Interviewer: The target is a bacterial GNAT family acetyltransferase: MFTIKTDDLSHPAVQALVAYHISGMLEQSPPESSHALDVQKLRDPTVTFWSAWEGEQLAGIGALKMLDDEHCELKSMRTATEFLRRGVANQFLLHILGVARERGFQRISLETGTQPGFAACHHLYLKHGFVDCEPFADYQLDPNSRFMTMVL

The starting design is a 67-residue minibinder: MKYRFLELHDVFLFEVGGRDYVAIFFKVEDDDGKEHDIILVAPYDPDKNPEDEESFERIAKKWARKQ

Co-folded model of the target and the binder:
Amino acid sequence: MFTIKTDDLSHPAVQALVAYHISGMLEQSPPESSHALDVQKLRDPTVTFWSAWEGEQLAGIGALKMLDDEHCELKSMRTATEFLRRGVANQFLLHILGVARERGFQRISLETGTQPGFAACHHLYLKHGFVDCEPFADYQLDPNSRFMTMVL
Amino acid sequence: MKYRFLELHDVFLFEVGGRDYVAIFFKVEDDDGKEHDIILVAPYDPDKNPEDEESFERIAKKWARKQ
């Protein structure tokens, strides 16, 4: 059982896992590319950011962004390497889906990678009822991106 | 929006998939006087950037000027 809480990114372990998550974005970019996260964007009223903990060990991160009154986006899902295959992502997803329903959203969508290393997360999303969809919000078609959605 | 570098908070090096990266945590100020905490992640090459505070501060300042 993992403790999930809202998070302000002040803890070094959370910062490190966010940096690790960002490095995955760079895999789709030119070799000398960089990427920056403005922490104030996570403090935007439309965004909720959480961390998951087993005791004092960080197990994962995840976020929910309001796109409009009926539609939200699951973002920034990352499980710490030491916690892979221990149910962190599943528990985190259930938590976020519960919050999305409590807030009255009718639909939740996500963008994820298409590389083989994403197969486990694809299986997780399909298991929970996500299905493939067209790009949403400001996203464009991209061979490196898979878009999925679910009625809440 | 123009950013002005204020201070370096932390730096750490890490490896993913055989590639070296640096994460630079720093604070900037925008044109409205609001402060932002930035997490910048970039490929790291010690031949181009010595592992010292001055080098990482230079990287952060360059990023801030380009915004």

How does it sit?

Designer: The structures here are predictions, and so is every verdict on binding; nothing comes from measurement. The binder's third strand pairs with a target strand, with backbone hydrogen bonds from binder D37, I39 and V41 to target V39, L37 and H35 respectively. Binder F12, F14, V16, Y21 and F25 lie against the target helix around A19 and S23, while W63 reaches from the binder's helix to target A36.

Interviewer: Binder Y21, on the second strand, rests against target S23 and L26. What does Y21->N do to the strength of the complex?

Designer: Nothing notable in the prediction, so tyrosine stays. Asparagine only grazes those residues, but binder I39 picks up target I22, and binder P43 picks up target L26, which may compensate.

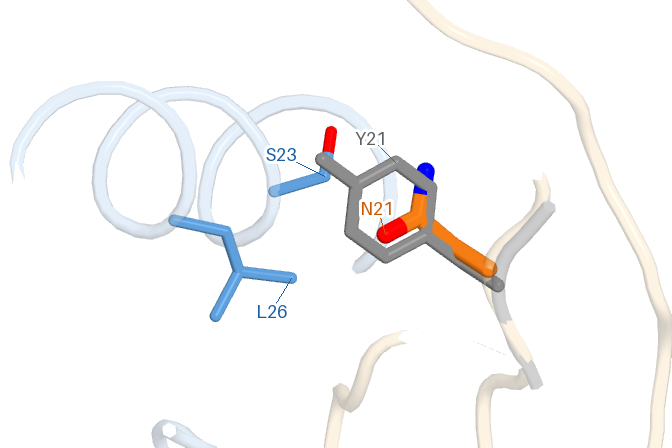
Y21->N beside target S23 and L26, with the old side chain gray, the new one orange and target residues blue. These views use one predicted model apiece and draw its polar contacts as dashes; a bond that most other predictions lack is treated as absent in the text.

Interviewer: Binder P43, on the third strand, touches target E32. Would P43->H outcompete the incumbent, our best design so far?

Designer: Plausibly it would, and this mutant becomes the incumbent. Histidine hydrogen-bonds to the backbone of target L26 and packs against L26 and P31, while binder R19 gains a hydrogen bond to target E27's backbone. Unlike proline, histidine can donate a hydrogen bond, which probably helps it grip where the target helix gives way to a loop.

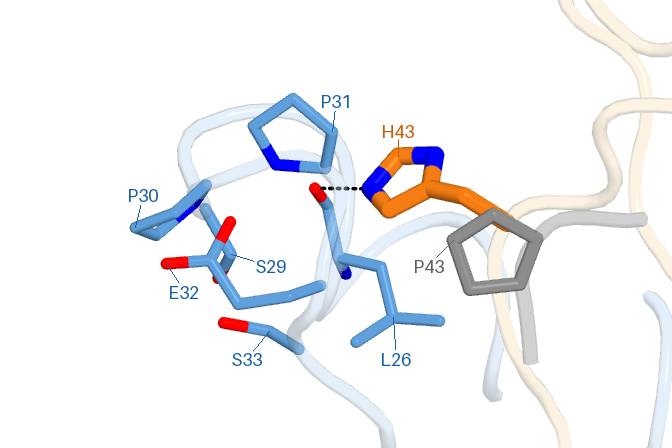
P43->H beside target L26 and the loop from S29 to S33.

Interviewer: Binder I38, in the pairing strand, leans on target D38. Judge I38->V: does binding drop?

Designer: No, predicted binding holds steady, and we keep isoleucine. Valine loses that contact and just brushes target A36 and L37. Both side chains suit a strand, and hydrocarbon against an aspartate was probably worth little.

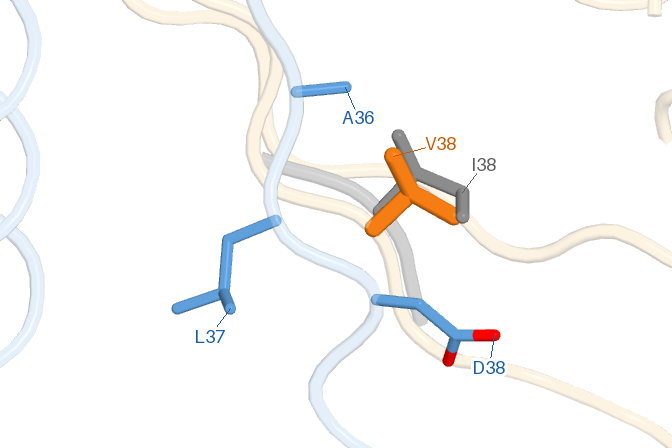
I38->V with target A36, L37 and D38.

Interviewer: Binder W63 lies against target A36. I'm deciding whether to order W63->L. Better or worse than the incumbent?

Designer: Worse; modelled binding drops, so tryptophan stays. Leucine leaves A36 and only skims target S34, and binder F12 loses target A16 and A19. The large ring may be needed both to reach the target strand and to keep the binder seated.

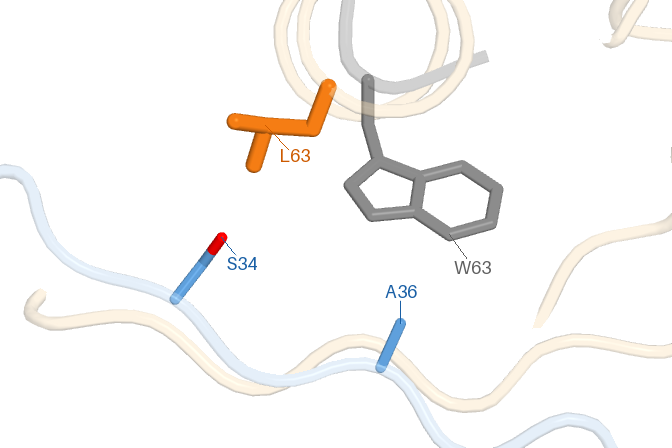
W63->L near target S34 and A36.

Interviewer: Binder A42, on the third strand, touches target S34. Is the interaction likely to be reinforced by A42->W?

Designer: No, likely undermined, and alanine stays. For all its bulk, tryptophan finds no partner beyond S34. Binder I39 gains target V18 and I22, while binder F12 loses target A19. I infer that the ring shifts the fit without finding a pocket.

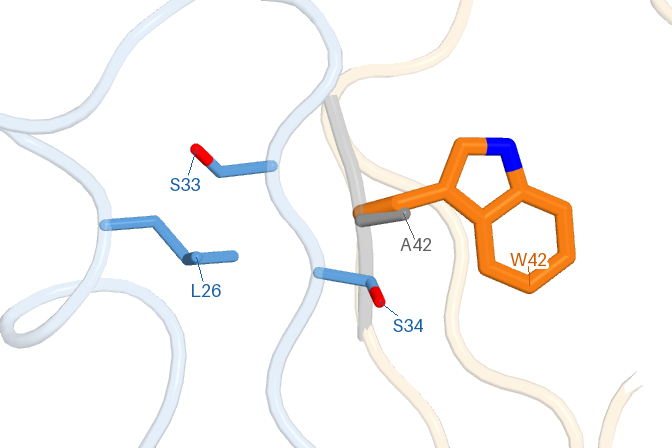
A42->W with target L26, S33 and S34.

Interviewer: Binder E35, also on that strand, scarcely reaches target Q40. Is E35->K likely to strengthen binding?

Designer: No, it's probably neutral, and we don't adopt it. Lysine is just as marginal against Q40. With no charged partner in contact, reversing the charge seems to matter little.

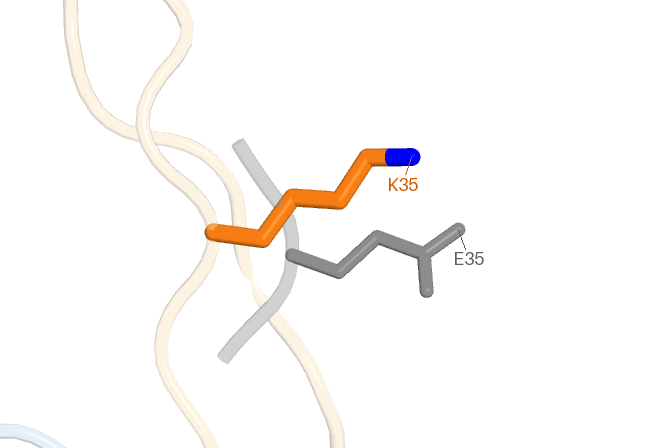
E35->K, with no target residue close enough to draw.

Interviewer: Binder V41 sits against target A19, I22, S23 and L26, besides pairing with H35. What does V41->L do to the complex?

Designer: It's predicted to weaken it, so valine stays. The backbone pairing survives, but both this residue and binder F12 lose target A19. Compact valine, branched close to the backbone and comfortable in a strand, probably fits this spot better than the longer leucine.

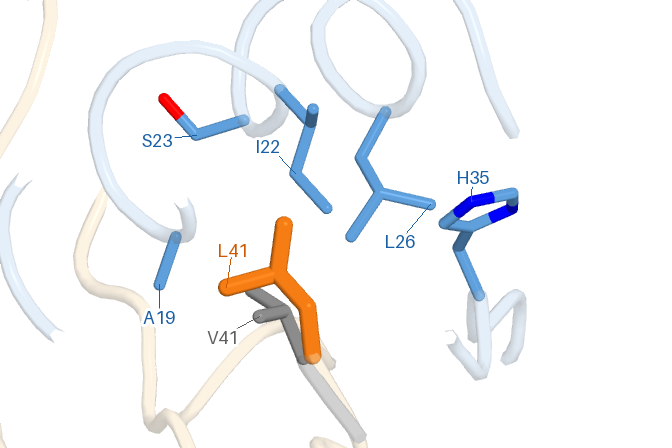
V41->L among target A19, I22, S23, L26 and H35.

Interviewer: Binder V16, on the first strand, touches target Y20. Binder I39 pairs with target L37 and touches target V39. Would V16->K/I39->L outcompete the incumbent?

Designer: Yes, plausibly, and both swaps carry forward. Lysine keeps Y20 and forms a salt bridge with target E27, though it also nears the positive R78. Leucine keeps the pairing and packs against target Q15, V18 and A19. Binder F12 trades target A19 for P12 and Q15, and binder F25 gains target V39. Either the charge pair or the new helix packing could be responsible; this mutant can't separate them.

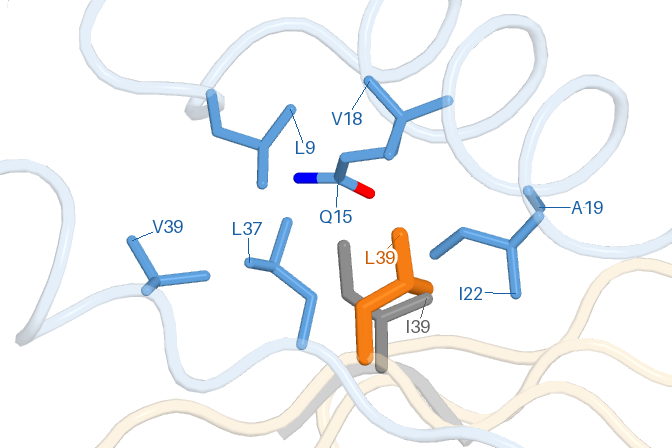
I39->L among target L9, Q15, V18, A19, I22, L37 and V39.

Interviewer: Binder K16 now has target Y20 and that bridge to E27, while binder E35 still just grazes target Q40. Judge K16->V/E35->N: does binding drop?

Designer: No, it's expected to hold steady, and the incumbent stands. Valine keeps Y20, shedding both the bridge and the like charge near R78; asparagine remains peripheral. Binder F12 loses target P12, and binder L39 loses target A19. Unless asparagine hides a loss, this points to leucine as the main source of the earlier gain. Lysine's attraction and repulsion may roughly cancel.

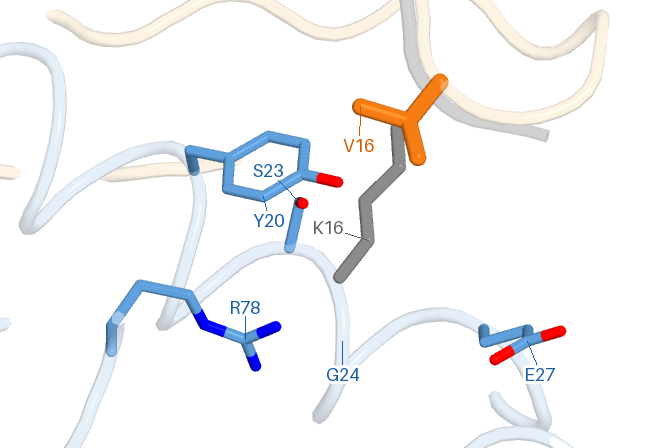
K16->V with target Y20, S23, G24, E27 and R78.

Interviewer: Binder H36, on the third strand, hydrogen-bonds to target D38 and packs against D38 and Q40. If I order H36->R, should I expect better or worse binding?

Designer: Neither; it's predicted to be about the same, so histidine stays. Arginine forms a salt bridge with D38 but gives up the packing. That looks like an even exchange of one polar grip for another.

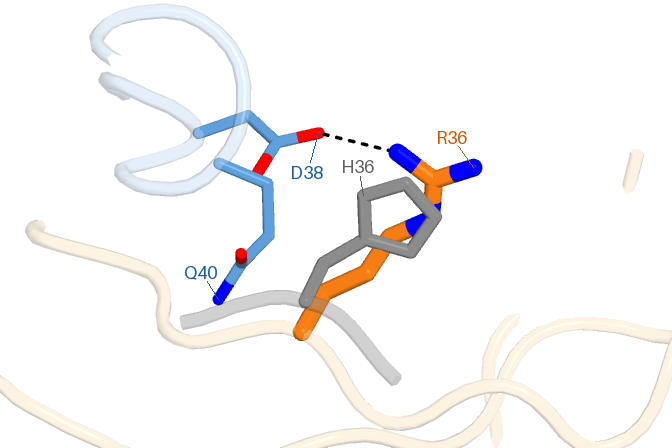
H36->R beside target D38 and Q40.

Interviewer: Binder A23, on the second strand, makes only glancing contact with target A19. Is the interaction likely to be reinforced by A23->G?

Designer: Yes, likely reinforced, and it becomes the incumbent. Glycine also hardly touches A19, so the contacts don't explain the gain. Removing a methyl group might let the sheet settle against the helix, but that's conjecture.

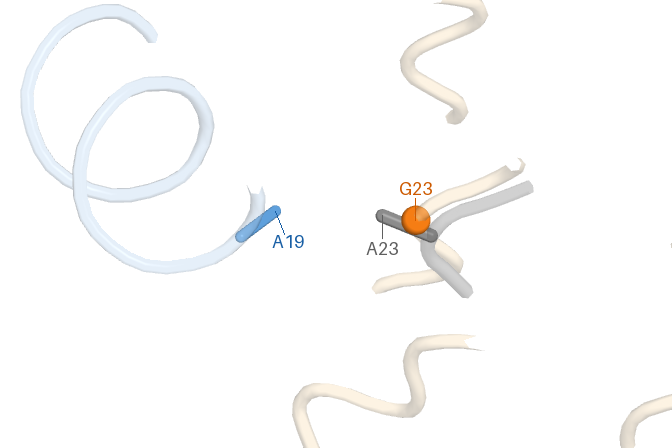
A23->G near target A19.

Interviewer: Binder D10, on the first strand, lightly brushes target P12 and Q15. Is D10->N likely to strengthen binding?

Designer: Yes, likely, and we carry it forward. Asparagine makes a hydrogen bond to Q15. Its neutral amide can both donate and accept, and is easier to pull out of water than a carboxylate, which may suit this uncharged patch.

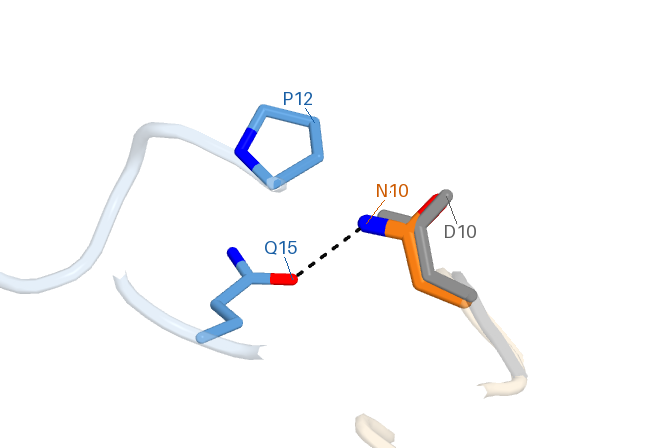
D10->N beside target P12 and Q15.

Interviewer: Binder L39 lies against target Q15, V18 and A19 and pairs with L37. What does L39->F do to the complex?

Designer: It weakens it sharply in the prediction, so leucine stays. Phenylalanine keeps the same partners, and binder K16 loses its bridge to target E27. That hardly explains so large a fall, since the bridge seemed dispensable earlier. I suspect the rigid ring is too bulky for the space between the target's helix and strand.

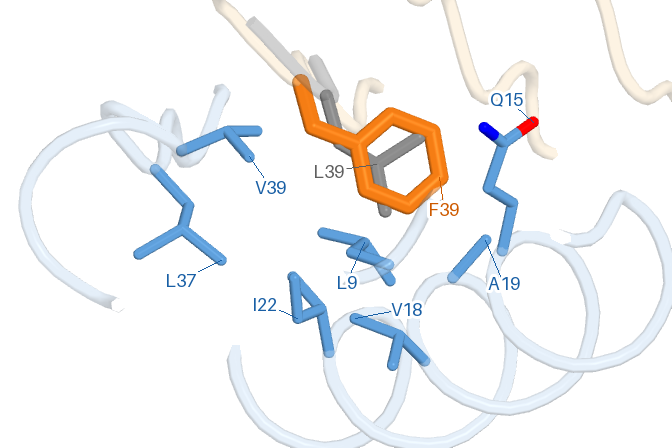
L39->F among target L9, Q15, V18, A19, I22, L37 and V39.

Interviewer: Binder Y21 still rests on target S23 and L26. Would Y21->F outcompete the incumbent?

Designer: Plausibly not; they look evenly matched, and tyrosine stays. Phenylalanine keeps both contacts, and both it and binder K16 now pack against target E27. The hydroxyl seems unnecessary, and given that asparagine was tolerated too, the position looks forgiving.

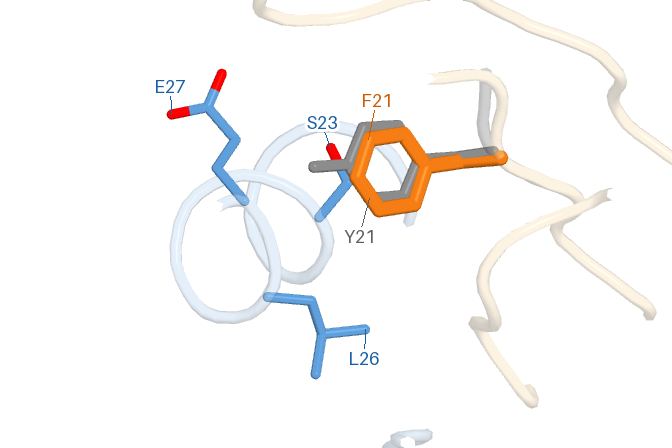
Y21->F with target S23, L26 and E27.

Interviewer: Binder N49 and P50 sit in a loop with no lasting target contact. Judge N49->E/P50->A: does binding drop?

Designer: No, computed binding holds steady, and neither swap is kept. The new residues don't engage the target either, so the added charge and flexibility probably go unfelt at the interface.

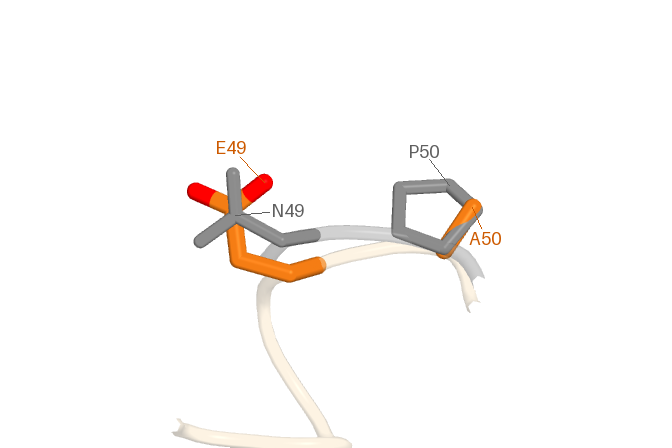
N49->E/P50->A, with no target residue near enough to draw.

Interviewer: Binder K16 touches target Y20 and bridges to E27, and binder L39 packs against target Q15, V18 and A19. Would K16->R/L39->V be a better or worse one to order?

Designer: Worse; predicted binding drops, and the incumbent stands. Arginine keeps the bridge, still near target R78, and adds hydrogen bonds to target S23 and Y20's backbone. Binder R19, D37 and H43 gain polar contacts too. But valine, though still paired with target L37, trades leucine's packing partners for I22 and L37, and binder F25 loses target V39. I suspect lost packing outweighs the polar gains, although the two swaps aren't separated.

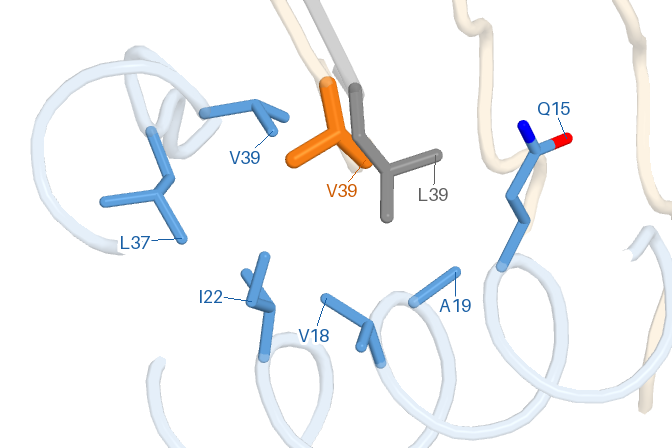
L39->V among target Q15, V18, A19, I22, L37 and V39.

Interviewer: Which design comes out best overall?

Designer: The one carrying D10->N/V16->K/A23->G/I39->L/P43->H. It is predicted to bind far better than the start, with a confidently modelled interface. Its sequence is: MKYRFLELHNVFLFEKGGRDYVGIFFKVEDDDGKEHDILLVAHYDPDKNPEDEESFERIAKKWARKQ

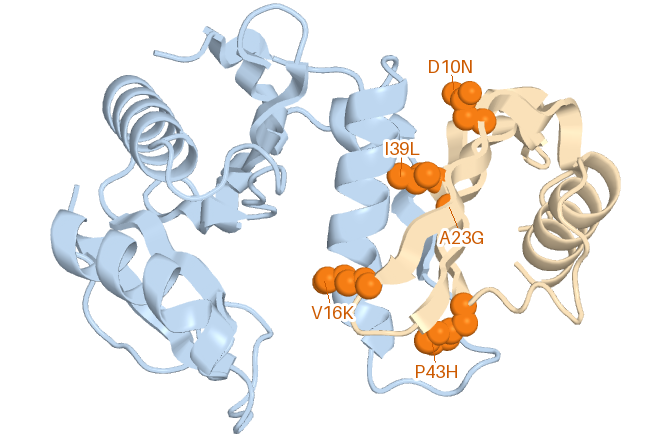
The whole final complex, with the target pale blue, the binder pale orange and side chains that differ from the start as orange spheres.

Interviewer: So what does this target want from a binder?

Designer: The predictions favor a strand that pairs with target H35, L37 and V39 and presents closely fitted aliphatic side chains to the neighboring helix. On the binder, that means valine at 41 and apparently leucine at 39. Aromatic F12, F14 and F25 cover the helix, though they were never varied, and tryptophan is preferred to leucine at 63.

At the edges, the models favor uncharged hydrogen-bonding partners: binder N10 for target Q15, and binder H43 for target L26's backbone. Glycine is favored at binder 23, for unclear reasons. Binder positions 21, 35, 36, 38, 49 and 50 tolerate the swaps tried, and 16 seems to take valine or lysine.

The predictions argue against phenylalanine at binder 39 above all, then leucine at 41, tryptophan at 42 and possibly valine at 39. They also give little reason to chase salt bridges, which show no clear benefit here.